The target is a histone acetyltransferase from Gammaproteobacteria.

Target sequence: MIQGVESLPLRYSPILPSEAETQFSVIKEALYSHVEAVFGWDDEFQRQRINNDYQPDWFYWIHDQGERIGLVCYKPYQQAYHVHLLIVFPQYQNQKLRYRVMRDIQDLAIKEERETITLSSFRRNQQAIAFYQRLGYQIADDSEADFVSLALRVTK

Starting binder sequence: MEEYKQEFRNLLEEVKEYIKMIGWNAMLDFIRFLEDNIKEATTRERVYSLATFAIAVLDHMVRKKASARTPEGLKVKNYLKGKALELKEKVSQ

All structures and outcomes here are computed predictions, not laboratory measurements.

## Design 1: Thr52Ile

Binder Thr52, in helix 3, only grazes target Gln48. With Thr52Ile, predicted binding goes down sharply, and the start remains the running best. The binder can no longer be placed reliably on the target, so contacts cannot explain the loss.

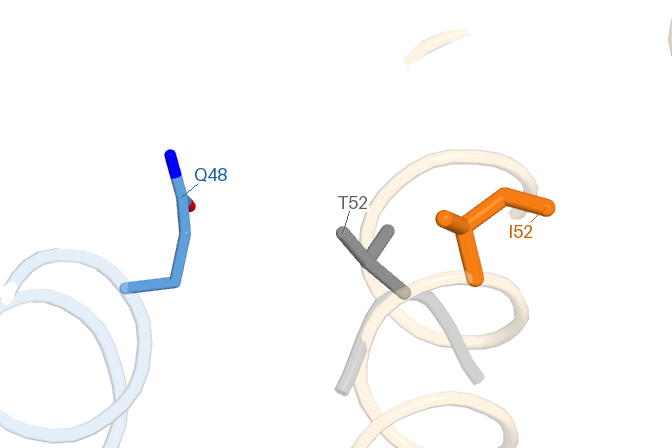
Thr52Ile beside target Gln48, with the old side chain gray, the new one orange and the target residue blue. Throughout, dashed lines are the polar contacts of just the one model drawn; the text goes by what most predictions agree on, which may be fewer bonds.

## Design 2: Asp29Phe

Binder Asp29, in helix 2, rests against target Phe147, close to the negatively charged Glu144 and Asp146. The computed verdict on Asp29Phe is strongly beneficial, and it becomes the running best. The new ring meets target Phe39 and Phe147, probably replacing charge repulsion with favorable aromatic packing.

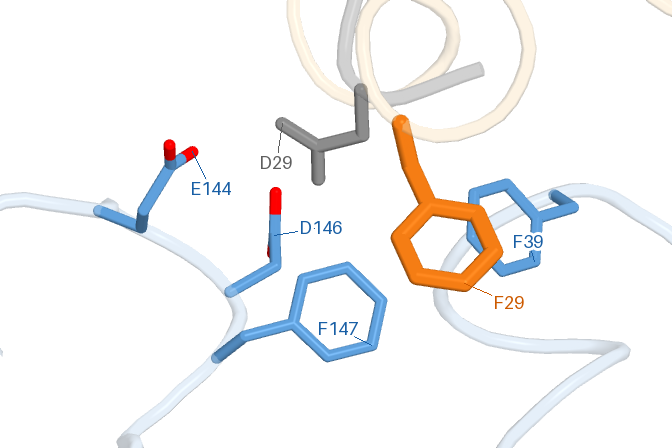
Asp29Phe with target Phe39, Glu144, Asp146 and Phe147.

## Design 3: Ala26Gly + Phe29Asn + Arg32Glu

In binder helix 2, Ala26 touches target Phe39, Phe29 touches target Phe39 and Phe147, and Arg32 forms a salt bridge with target Glu144. Together, the substitutions are predicted to make binding much worse than in the running best.

Gly26 and Asn29 keep only faint contacts, Glu32 has no stable partner, and hydrogen bonds to the target backbone at Val38 and Gly40 disappear. Lost packing and charge reversal may both contribute, but their effects cannot be separated.

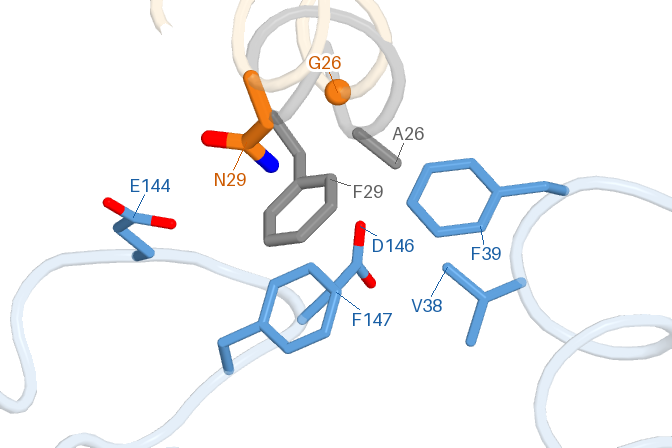
Phe29Asn and Ala26Gly with target Val38, Phe39, Glu144, Asp146 and Phe147.

## Design 4: Phe33Leu + Val57Leu + His60Met

Binder Phe33, in helix 2, lies against target Asn52 and Asp53. In helix 3, Val57 and His60 touch target Phe45, and His60 also hydrogen-bonds to the target backbone at Phe39 and Gly40. Predicted binding goes up, and all three substitutions enter the running best.

Leu33 only brushes target Asp53, Leu57 stays on target Phe45, and Met60 contacts target Asp42 and Phe45 without histidine's hydrogen bonds. A better fit around Phe45 or less bulk near Asp53 could explain the gain.

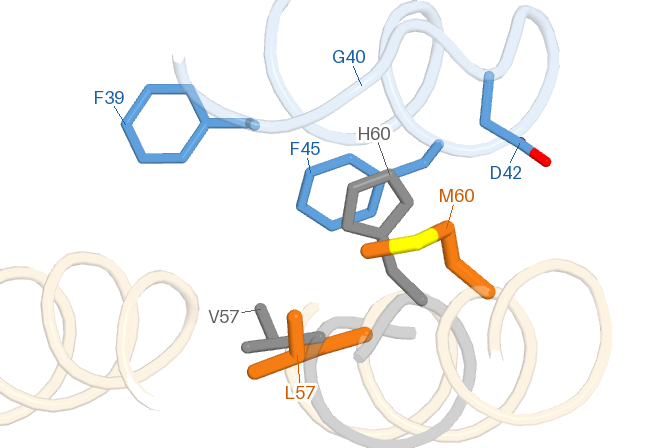
His60Met and Val57Leu with target Phe39, Gly40, Asp42 and Phe45.

## Design 5: Met60His

Binder Met60, which touches target Asp42 and Phe45, returns to histidine. The change is predicted to be inconsequential, so Met60 stays. His60 recovers its hydrogen bonds to the target backbone and still touches Phe45. The tie suggests that the previous gain owes more to position 33, position 57 or both.

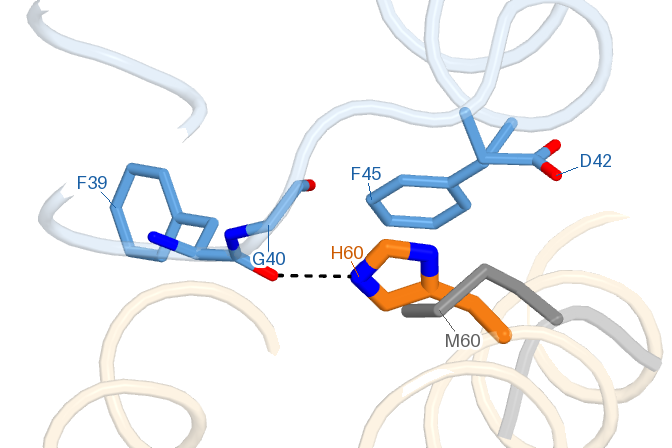
Met60His with target Phe39, Gly40, Asp42 and Phe45.

## Design 6: Arg63Asn

Binder Arg63, in helix 3, forms a salt bridge with target Asp42. With Arg63Asn, the design is expected to bind much worse than the running best. The short, neutral asparagine hardly reaches Asp42. Losing the charge pair is the likely cost, which contacts gained elsewhere do not offset.

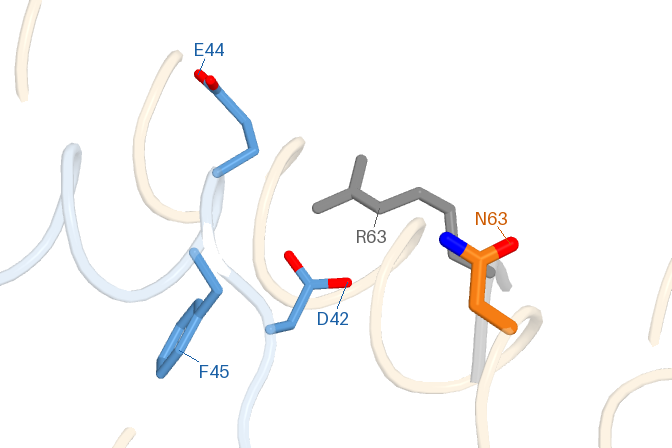
Arg63Asn with target Asp42, Glu44 and Phe45.

## Design 7: Asn25Arg

Binder Asn25, in helix 2, has no lasting contact with the target. With Asn25Arg, predicted binding stays put, as does the running best. Arginine finds no partner either, presumably why the added charge matters little.

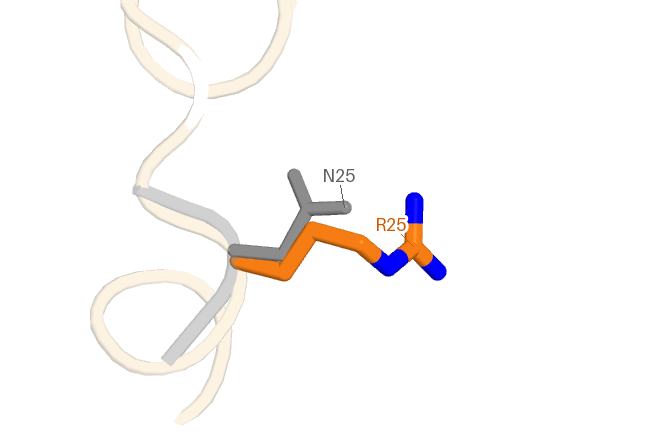
Asn25Arg, with no target residue close enough to draw.

## Design 8: Phe53Leu

Binder Phe53, in helix 3, nestles among target Phe45, Gln48, Arg49 and Asn52. The computed verdict on Phe53Leu is neutral, and Phe53 is kept. Leucine loses Phe45 but retains the others and reaches target Asp53, suggesting that a hydrophobic side chain can serve here without a ring.

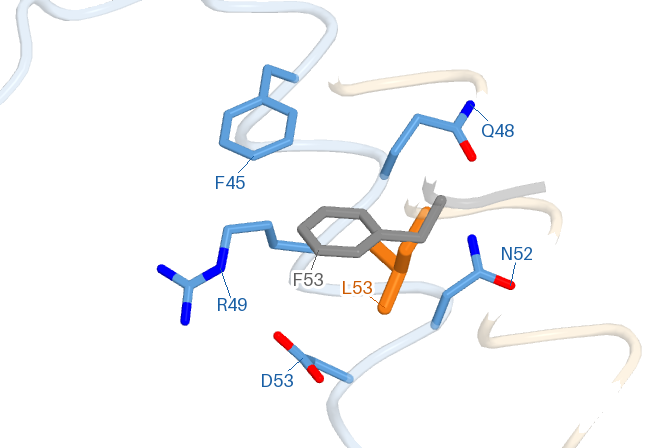
Phe53Leu with target Phe45, Gln48, Arg49, Asn52 and Asp53.

## Design 9: Arg46His

Binder Arg46, in helix 3, makes only glancing contact with target Asn52 in the running best. Arg46His makes predicted binding much worse and is dropped. Histidine holds no consistent contact. Arginine's reach or charge may matter, but so faint a lost contact does not explain so large an effect.

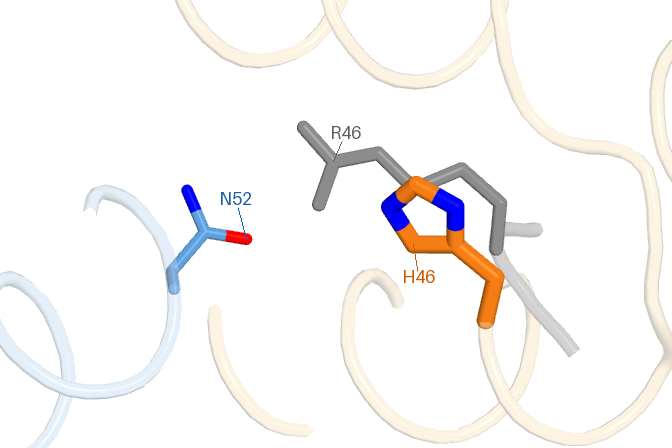
Arg46His beside target Asn52.

## Design 10: Leu33Glu

Binder Leu33 sits just within reach of target Asp53. With Leu33Glu, predicted binding goes up, giving a new running best.

Glu33 forms a salt bridge with target Arg49, despite lying near the like-charged Asp53. Binder Trp24 and Ala26 gain contact with target Phe39, and binder Asp36 hydrogen-bonds to target Tyr77. Giving Arg49 a polar partner probably helps, perhaps by settling helix 2 against the target.

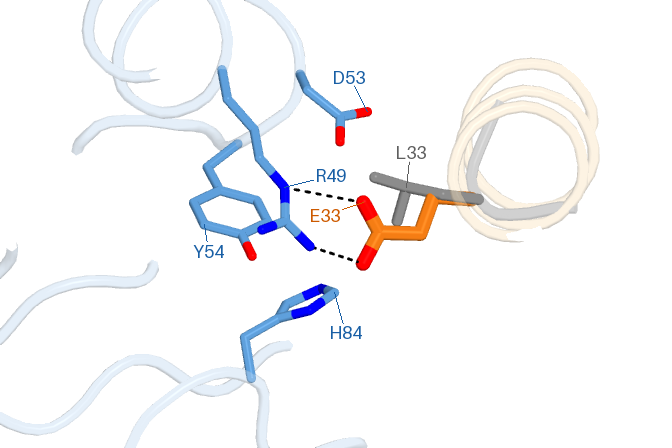
Leu33Glu with target Arg49, Asp53, Tyr54 and His84, the old binder laid onto the new pose.

## Design 11: Glu33Met

Binder Glu33, paired with target Arg49, becomes methionine. The substitution is predicted to be detrimental, so Glu33 stays. Met33 leans on target Asp53, while the contacts of binder Trp24 with target Phe39 and binder Asp36 with target Tyr77 disappear. Methionine seems to have the length but not the polarity to engage Arg49.

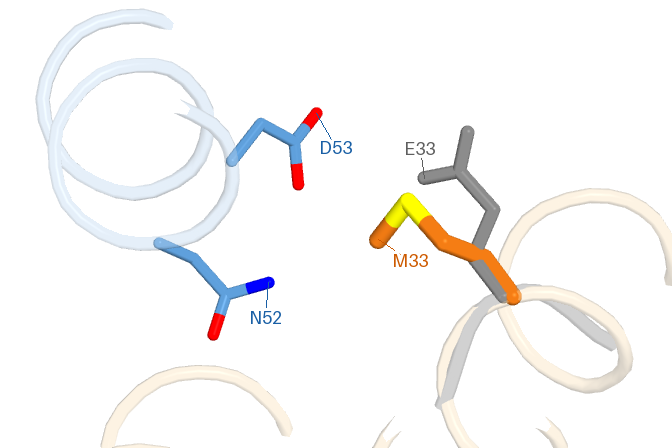
Glu33Met with target Asn52 and Asp53, the old binder laid onto the new pose.

## Design 12: Met60Phe

Binder Met60 lies against target Asp42 and Phe45. With Met60Phe, the design is expected to bind about as well as the running best, which stands. The ring keeps both contacts and adds target Phe39. Histidine, methionine and phenylalanine all reach Phe45, which may be what matters here.

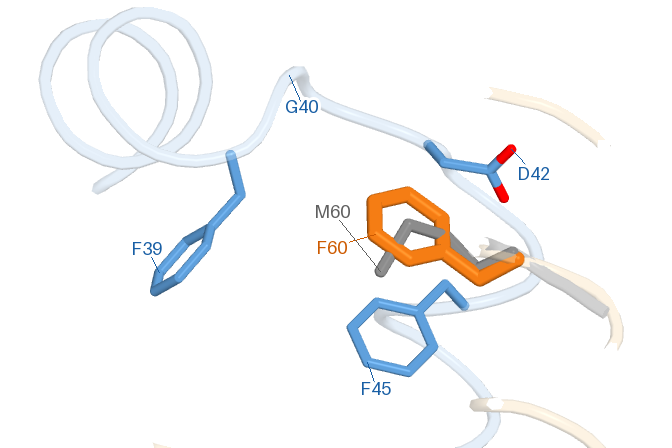
Met60Phe with target Phe39, Gly40, Asp42 and Phe45.

## Design 13: Ser49Phe

Binder Ser49, in helix 3, touches target Asn52. With Ser49Phe, predicted binding holds level, and serine is kept. The ring meets only the same residue, suggesting room for bulk but no pocket to reward it.

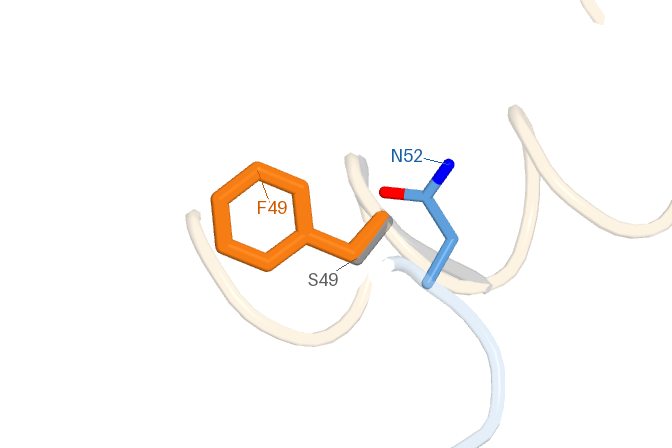
Ser49Phe beside target Asn52.

## Design 14: Glu33Val

Valine replaces binder Glu33, the salt-bridge partner of target Arg49. The computed verdict is detrimental, leaving the running best unchanged. Val33 scarcely reaches target Asp53, and binder Trp24 and Asp36 lose their contacts as they do with methionine. This again points to a preference for a polar group near Arg49.

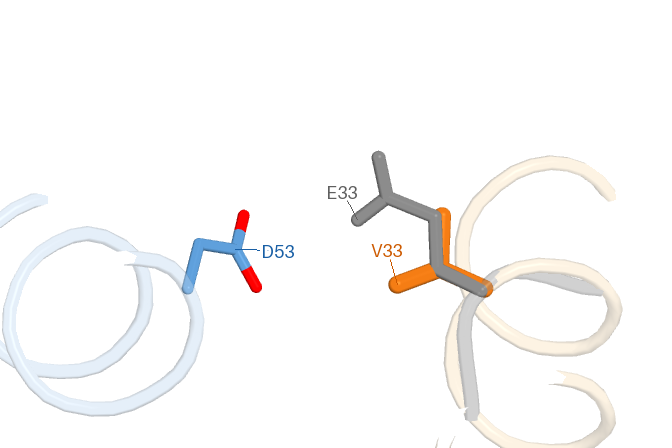
Glu33Val beside target Asp53, the old binder laid onto the new pose.

## Design 15: Phe29Tyr + Asn37Arg + Ala56Leu

In binder helix 2, Phe29 touches target Phe147, and Asn37 hydrogen-bonds to target Asp53 and Lys75. In helix 3, Ala56 touches target Gln48. The three substitutions make predicted binding much worse, and none is kept.

Tyr29 contacts target Phe39 and Phe147, and Leu56 stays on target Gln48. Arg37 trades the hydrogen bonds for a salt bridge with target Asp53 but approaches the target's positive Arg49. Binder Asp36 and Glu40 lose target Tyr77. Repulsion, lost hydrogen bonds or crowding could be responsible, and no single substitution can be blamed.

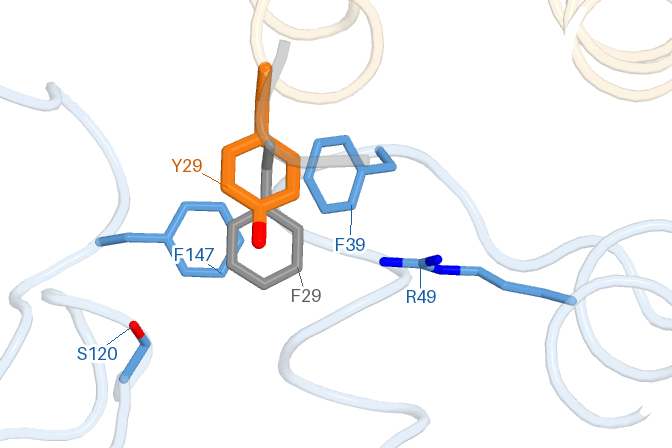
Phe29Tyr with target Phe39, Arg49, Ser120 and Phe147.

## Design 16: Glu33Gln

Binder Glu33, paired with target Arg49 and near target Asp53, becomes its neutral counterpart. Predicted binding stays about the same, and Glu33 remains. Gln33 hydrogen-bonds to Arg49 without repelling Asp53. Alongside the leucine, methionine and valine results, this suggests that a polar contact matters more than a negative charge.

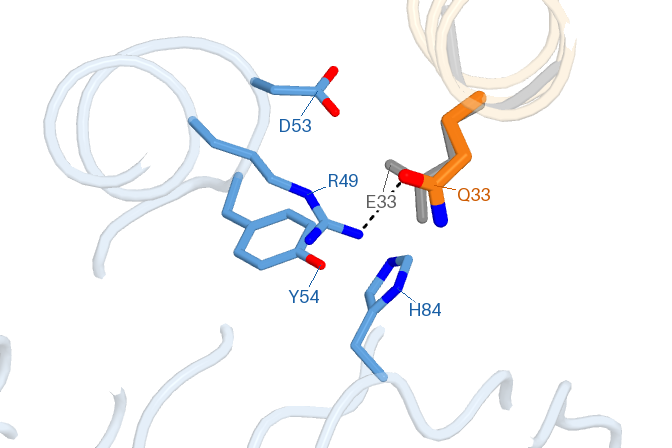
Glu33Gln with target Arg49, Asp53, Tyr54 and His84.

## What the predictions favor

Design 10 is the overall best, carrying Asp29Phe + Phe33Glu + Val57Leu + His60Met relative to the start. Its predicted binding is far better than the start's, and its interface is modelled with confidence.

Final binder sequence: MEEYKQEFRNLLEEVKEYIKMIGWNAMLFFIRELEDNIKEATTRERVYSLATFAIALLDMMVRKKASARTPEGLKVKNYLKGKALELKEKVSQ

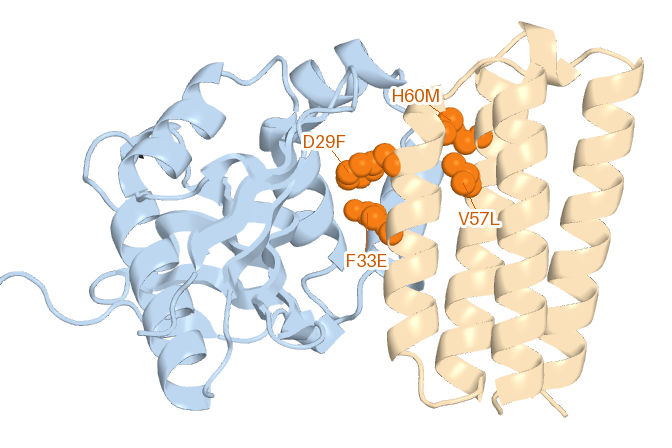
The final complex, with the target pale blue, the binder pale orange and side chains that differ from the start as orange spheres.

The predictions favor hydrophobic cover for the target's phenylalanines. Binder Trp24, Ala26, Met27 and Phe30 gather around target Phe39, binder Phe29 meets target Phe147, and binder Phe30, Phe53, Leu57 and Met60 surround target Phe45. The binder tolerates leucine at 53, histidine or phenylalanine at 60, arginine at 25 and phenylalanine at 49, without clear gain.

Around this core, the predictions favor binder Arg63 facing target Asp42, glutamate or glutamine at binder position 33 facing target Arg49, and arginine at binder position 46, for less clear reasons. Binder Arg32 and Asn37 also make polar contacts that seem worth preserving, though neither is tested alone.

In the binder, the predictions argue against aspartate at 29 beside the target's acidic loop, nonpolar side chains at 33, histidine at 46, isoleucine at 52 and asparagine at 63.